# Editing a minibinder against an Mth938-like protein

The target was an Mth938-like domain-containing protein from Burkholderiales.

Target sequence: MDFQSDTAFQHRITAYGPGWIEVDGERQNSSLLLSSKTGILSWPYPRFDTLDEQAFSQLLQYRPQIIVFGSGSQLRFPRPTWIKALIQQQIGVETMDLYAACRTYNILASEGRNTIFAALIESPDTP

Starting binder: MIKMTDEELEEFILSLFRKYGGDPSEALFALWEFMERKFGFDDDDDLERAYEIFERARRRFFN

Here is the predicted structure of the unmutated complex.
Amino acid sequence: MDFQSDTAFQHRITAYGPGWIEVDGERQNSSLLLSSKTGILSWPYPRFDTLDEQAFSQLLQYRPQIIVFGSGSQLRFPRPTWIKALIQQQIGVETMDLYAACRTYNILASEGRNTIFAALIESPDTP
Amino acid sequence: MIKMTDEELEEFILSLFRKYGGDPSEALFALWEFMERKFGFDDDDDLERAYEIFERARRRFFN
Repeated sequence: MDFQSDTAFQHRITAYGPGWIEVDGERQNSSLLLSSKTGILSWPYPRFDTLDEQAFSQLLQYRPQIIVFGSGSQLRFPRPTWIKALIQQQIGVETMDLYAACRTYNILASEGRNTIFAALIESPDTP
Repeated sequence: MIKMTDEELEEFILSLFRKYGGDPSEALFALWEFMERKFGFDDDDDLERAYEIFERARRRFFN
């Protein structure tokens, strides 16, 4: 049984649904950052239109190899002005809807990649 | 100021979609790397223009 458990499967996405994702069996209803190294961290951005340059430039402190951005219920790319600092450091932002992002994060983290998942989780009570 | 026409930029973006197997996130990162190297990633109007053309090309390519 040759398994690299010390790097790969801490802090997995275990389920998801409208307005929530589940990390290690615990439901999360607000936007978050996730890494296998740090677990859940605060990312206080309740909607796509509340994102800004700070939302993304703060990710540099975690020295990610790759950022997975789950943009909510649909694919929405970050504005280029938000990601200037990341592009200047040649750090990619892989953008997809939240559910695809959950699946992608689990794959990358299981491979030992230094991955930050930026999960935008929006309230479903929006009309 | 970027010296490519909208049509030249759109054609370049379409070539990125073909190169990266239609993965729009990889294509967008390649566009941003190109913009950084060629023009610098510091002119907001050029970046927003490039982004608008990218979204238009994406809709056409995947439509």

None of these binders was made or assayed, so every structure and outcome is a computed prediction.

## 1. P24S, D44N, E48F

Together, P24S, D44N and E48F sharply reduced predicted binding. In the starting binder, P24 on helix 2 lay against target F77, while D44 and E48 on helix 3 formed salt bridges with target K84 and R79. The variant could not be placed reliably. Neutralizing both acids may have hurt, but the edits were not separated.

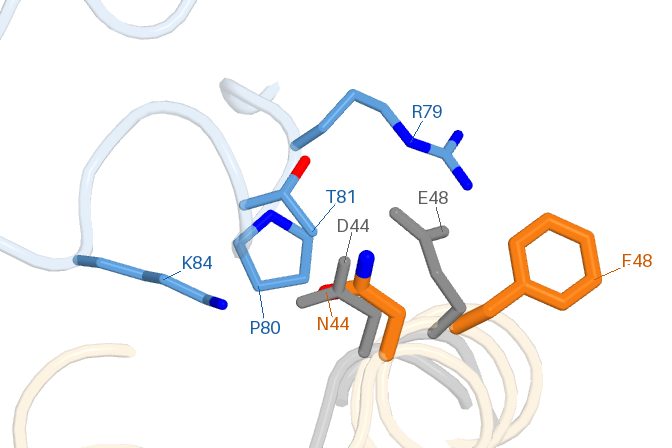
D44N and E48F near target R79, P80, T81 and K84, overlaid on the earlier pose, with old side chains gray, new ones orange and target residues blue. The close-ups each come from a single predicted structure, whose polar contacts are dashed; the discussion ignores those that don't recur across predictions.

## 2. R58Y

R58Y was inferior by the score. Both arginine and tyrosine at this helix 3 position touched target F77, so the contacts did not explain the decline. The starting design remained the incumbent.

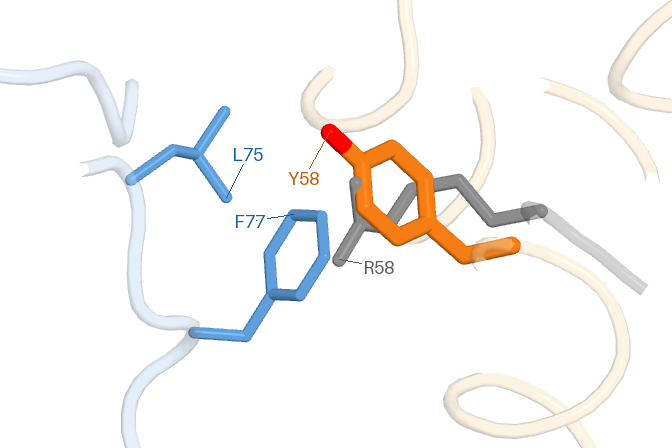
R58Y beside target L75 and F77.

## 3. F29Y, F41D, Y51F

With F29Y, F41D and Y51F, the model judged binding less likely. Binder residue 29 kept target G92 but lost I87 and I91. In the binder's loop, aspartate made no lasting contact where F41 had covered target P80, K84 and I87. F51 preserved the tyrosine's packing but lacked the hydroxyl to hydrogen-bond with the target's F77 backbone. Binder L47 newly reached target K84, apparently too little compensation.

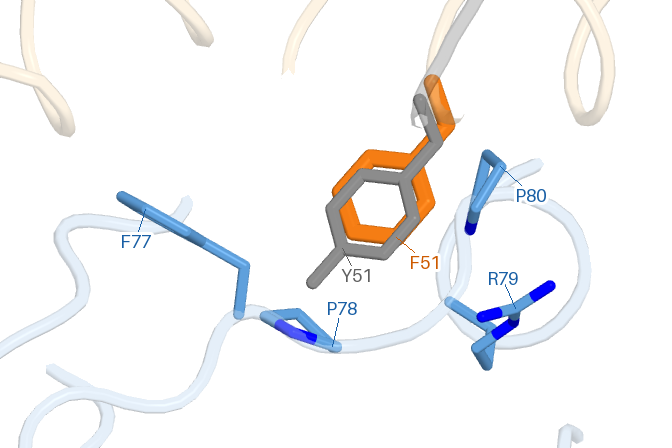
Y51F with target F77, P78, R79 and P80.

## 4. F29L, F41W, E48L

The combination of F29L, F41W and E48L was expected to reduce affinity greatly, and yielded no trustworthy complex. It shrank the side chain facing target I87, I91 and G92, enlarged the one over P80 and K84, and removed the acid paired with R79. Any of these could have been responsible.

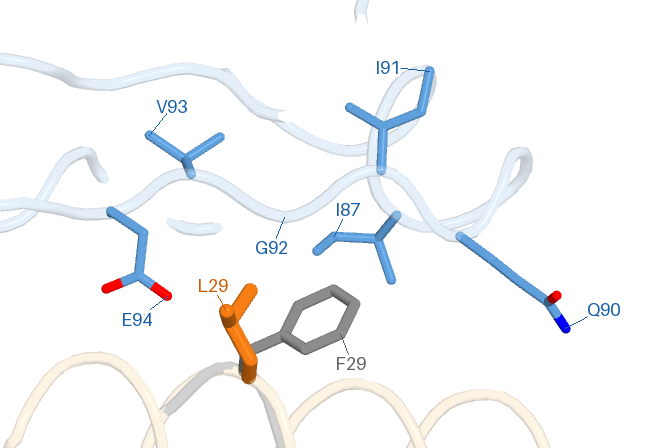
F29L overlaid on the earlier pose, near target I87 and Q90 through E94.

## 5. P24F, W32I, L47S

Predicted binding fell steeply with P24F, W32I and L47S, leaving the docking uncertain. Binder W32 and L47 had both rested against target P80, with W32 also reaching I87. A smaller residue and a polar one probably covered that nonpolar patch poorly, though the added bulk at position 24, beside target F77, was another suspect.

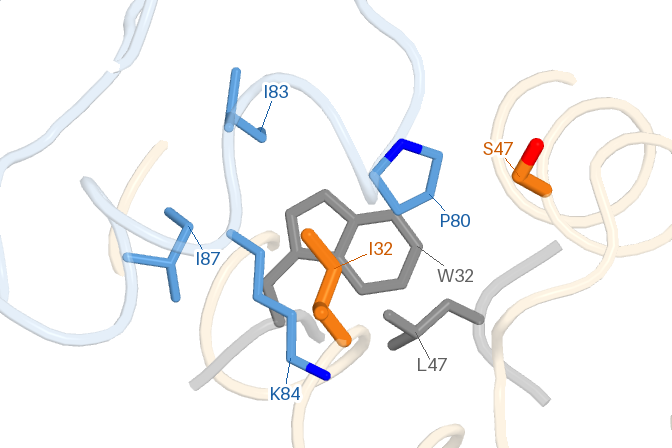
W32I and L47S near target P80, I83, K84 and I87.

## 6. S25V, W32K, E48W

A variant carrying S25V, W32K and E48W was far less likely to bind, by the model, and had no dependable placement. Binder S25 had hydrogen-bonded to target E94 and the T95 backbone, and valine has no hydroxyl to offer. The other edits put a charge where tryptophan had met target P80 and I87, and removed the salt bridge to R79.

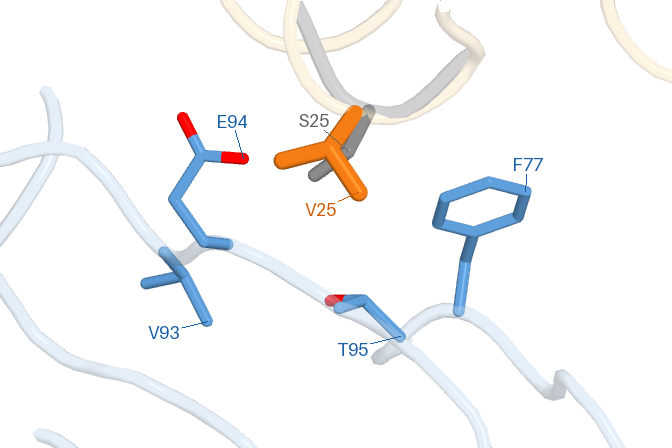
S25V overlaid on the earlier pose, with target F77, V93, E94 and T95.

## 7. W32F

W32F alone was predicted to diminish binding severely. Although phenylalanine is also aromatic, the model could no longer settle on a complex. This suggested that the larger indole was needed to span target P80 and I87, or to support the binder's own fold.

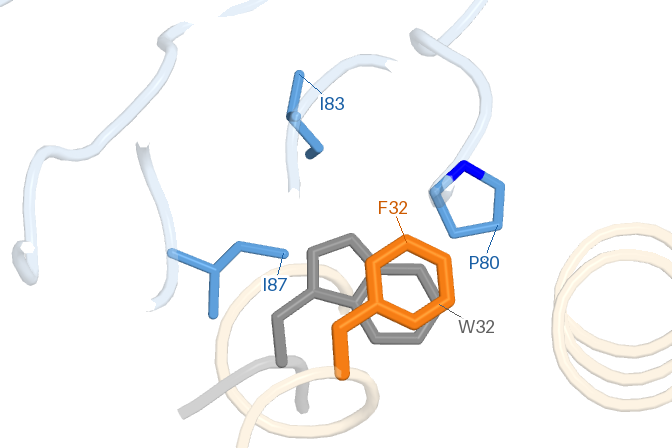
W32F near target P80, I83 and I87.

## 8. F41Y

F41Y improved predicted binding and became the incumbent. The ring in the binder's loop still lay across target P80, K84 and I87, and the residue gained a hydrogen bond to the P80 backbone. The likely explanation was that the added hydroxyl found a backbone carbonyl without sacrificing any nonpolar contact.

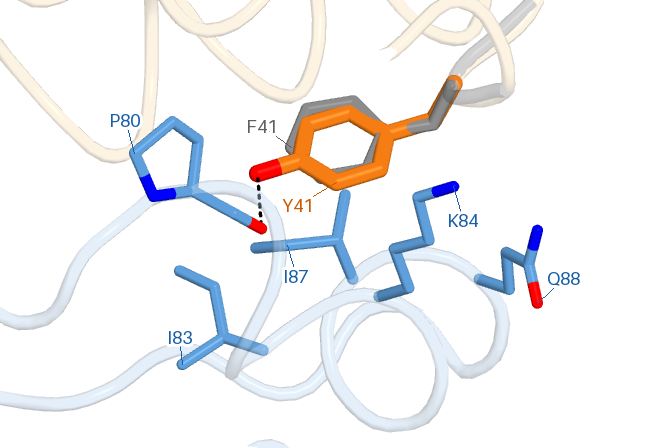
F41Y with target P80, I83, K84, I87 and Q88.

## 9. L28F, F29M, F54L

Adding L28F, F29M and F54L gave a design inferior to the incumbent by the score. F28 extended from target F77 to P78 and I83, and L54 retained F77. M29 kept target I87 and found V93, but gave up Q90, I91 and G92. Among smaller shifts, binder E48 left target P80 and hydrogen-bonded to T81. Uncovering the target's Q90–G92 loop may have outweighed the gains.

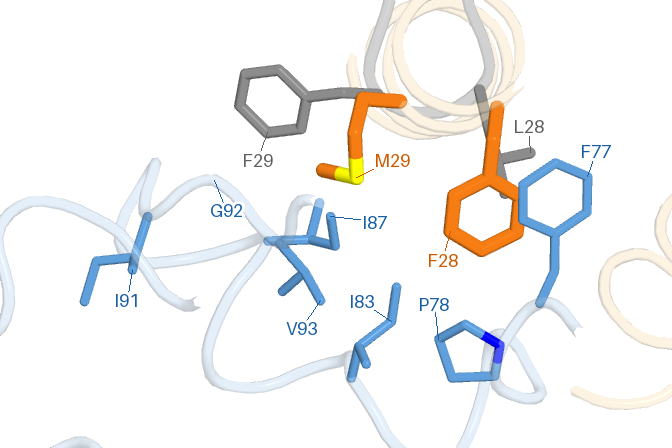
F29M and L28F among target F77, P78, I83, I87, I91, G92 and V93.

## 10. P24A, E36W, E48L

P24A, E36W and E48L were expected to weaken affinity substantially, and no convincing complex emerged. Binder P24 had met target F77, whereas E36 only grazed I87 and Q88. Once again a collapse accompanied loss of the binder's E48 salt bridge to target R79, although that loss never came alone.

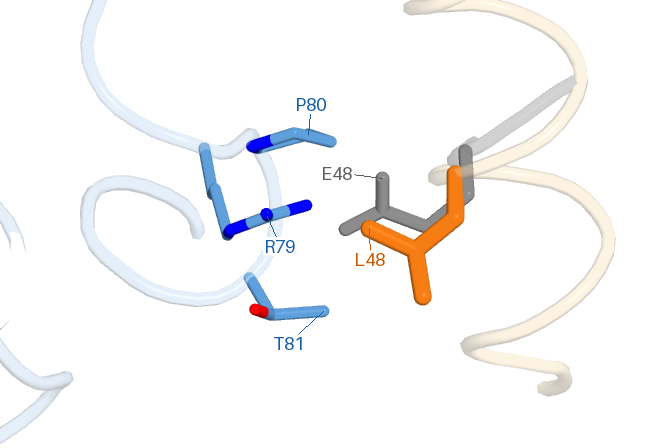
E48L near target R79, P80 and T81.

## 11. D44F, L47I, E55D

The model rated binding much less likely after D44F, L47I and E55D, all on helix 3, and could not position the binder with confidence. Phenylalanine could not replace the salt bridge to target K84, and β-branched isoleucine altered the shape presented to P80. Binder E55 had merely brushed target F77, making it a less obvious cause.

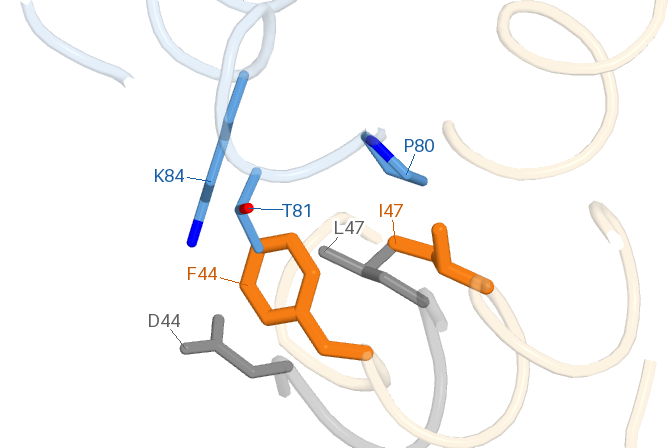
D44F and L47I near target P80, T81 and K84.

## 12. F29Y, E36P, L47R

F29Y, E36P and L47R brought a large drop in predicted binding, with no reliable pose to inspect. Proline could have disrupted helix 2, and arginine put a positive charge beside target P80, near the basic R79 and K84. Tyrosine also added a hydroxyl where binder F29 had faced target I87 and I91.

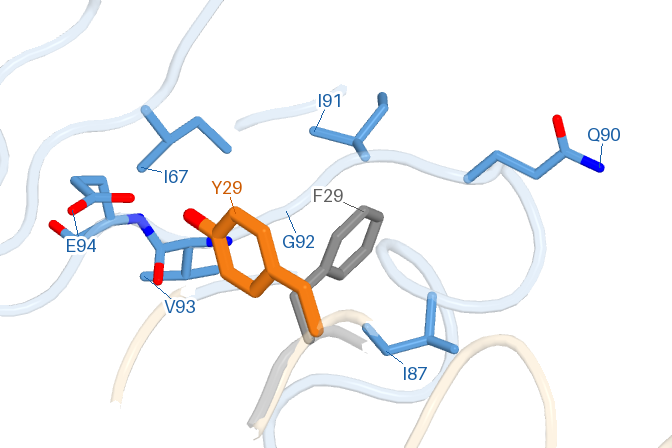
F29Y overlaid on the earlier pose, with target I67, I87 and Q90 through E94.

## 13. S25T, F29L, E33F

S25T, F29L and E33F were together expected to enhance affinity, and the variant became the incumbent. T25 kept the hydrogen bond to the target's T95 backbone, lost the one to V93, and nestled against E94 and T95. L29 settled on target G92 and V93. One helical turn along, where glutamate had only skimmed the surface, F33 covered target I87, Q90, I91 and G92, the patch formerly held by F29.

Elsewhere, binder Y41 reached target I83, R58 left F77, and E26 replaced D23 as the acid near target E94. The handover of the aromatic role from position 29 to 33 may explain why leucine was tolerated here, but no edit could be credited individually.

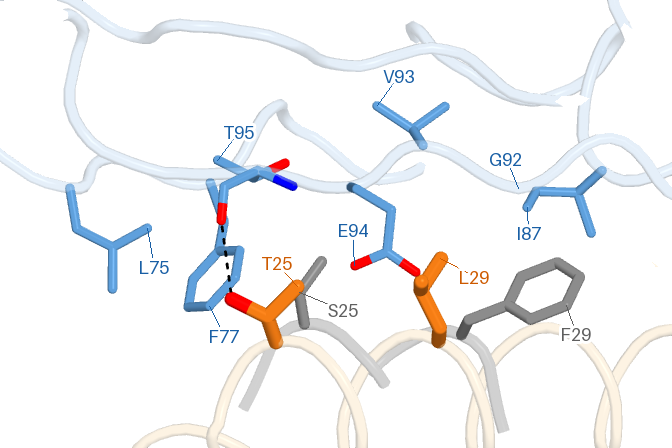
F29L and S25T with target L75, F77, I87 and G92 through T95.

## 14. P24L

By the score, P24L was far inferior. Leucine still touched target F77, but binder F33 lost target G92 and Y41 lost I83. These small changes hardly accounted for so large a fall; proline's compact, rigid ring may have helped set the position of helix 2.

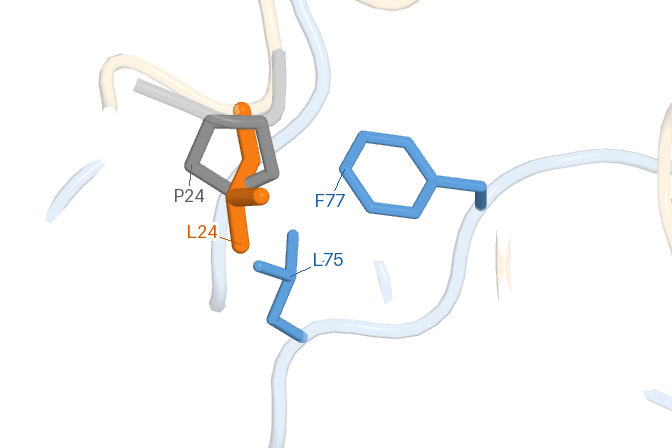
P24L beside target L75 and F77.

## 15. W32F, F33R, Y51F

Combining W32F, F33R and Y51F was predicted to diminish binding drastically, and the binding mode became uncertain. W32F had already been very costly in an earlier background. F33R additionally brought a charge to target I87 and I91, while Y51F removed a hydroxyl from the ring lying against F77 and P80.

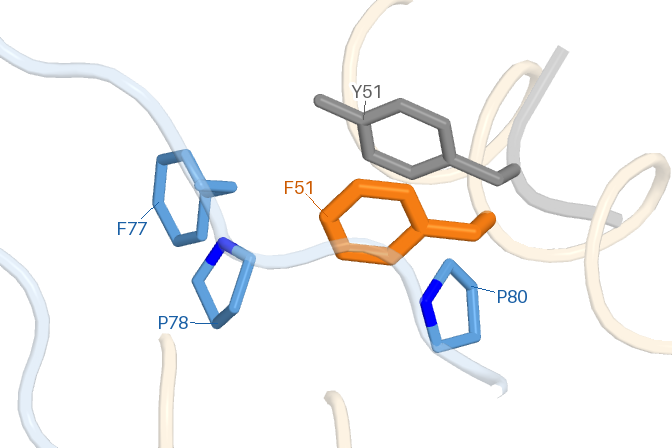
Y51F near target F77, P78 and P80.

## 16. T25S, L28H, L29Y

Predicted binding was strongly reduced by T25S, L28H and L29Y. Serine retained the hydrogen bond to the target's T95 backbone but lost threonine's packing. H28 touched target F77 and P78, and Y29 exchanged V93 for E94 while keeping G92. Binder Y41 lost target I83, although P24, Y51 and R58 gained contacts around L75 and F77. More polar side chains may have suited this face poorly, but the contacts explained the decline only partly.

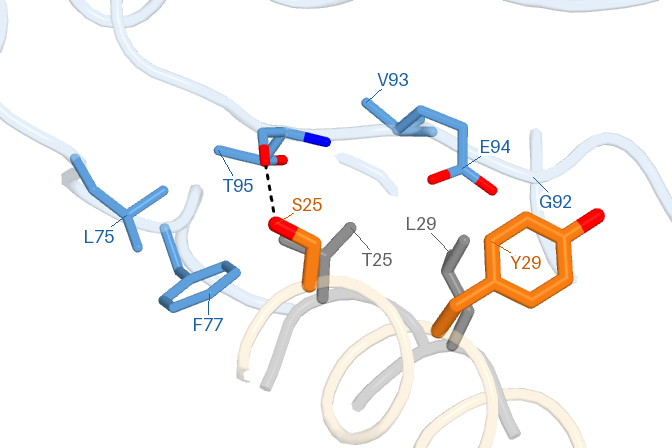
T25S and L29Y with target L75, F77 and G92 through T95.

## 17. L29F, E36K, R58H

L29F, E36K and R58H made binding much less likely, by the model, which found no credible arrangement. Restoring phenylalanine beside target G92 and V93 might have crowded the binder's F33. However, E36K also reversed a charge next to target Q88, and R58H changed a residue on the fringe of L75 and F77, so the cause stayed unresolved.

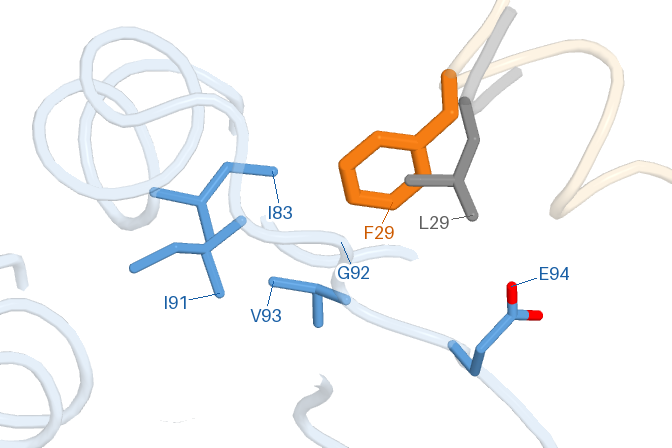
L29F near target I83 and I91 through E94.

## The resulting design

Variant 13 was the best overall, carrying S25T, F29L, E33F and F41Y. It was superior to the start by the score, and its interface was predicted with confidence.

Final binder: MIKMTDEELEEFILSLFRKYGGDPTEALLALWFFMERKFGYDDDDDLERAYEIFERARRRFFN

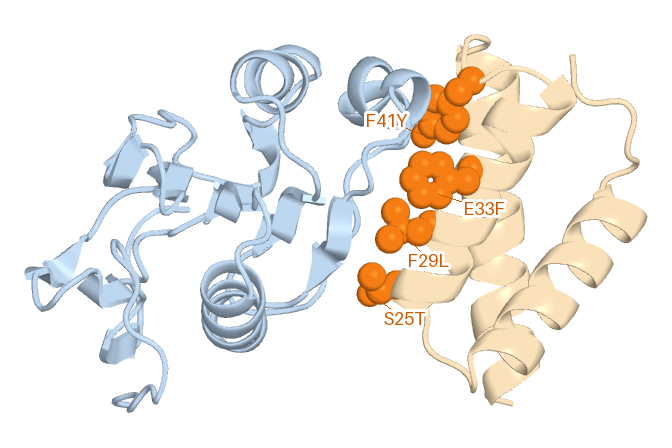
The whole final complex, with the target pale blue, the binder pale orange and side chains differing from the start as orange spheres.

## What this target wants

The predictions favored broad nonpolar coverage of target F77, P80, I87 and I91. Binder P24, L28 and Y51 met F77, while W32, Y41, L47 and Y51 gathered around P80. Single edits gave the clearest preferences: proline over leucine at 24, tryptophan over phenylalanine at 32, tyrosine over phenylalanine at 41, and arginine over tyrosine at 58.

Along the target's Q90–T95 stretch, the favored combination was a small hydroxyl-bearing threonine at binder position 25, leucine at 29 and an aromatic ring at 33. Acids at 44 and 48 complemented target K84 and R79, though their importance was inferred only from combined edits.

The predictions argued against shrinking W32, replacing P24, removing those acids, or putting charges on the nonpolar face. Extra contacts alone did not guarantee better predicted binding; the favored variants added them while keeping the existing hydrophobic patches covered.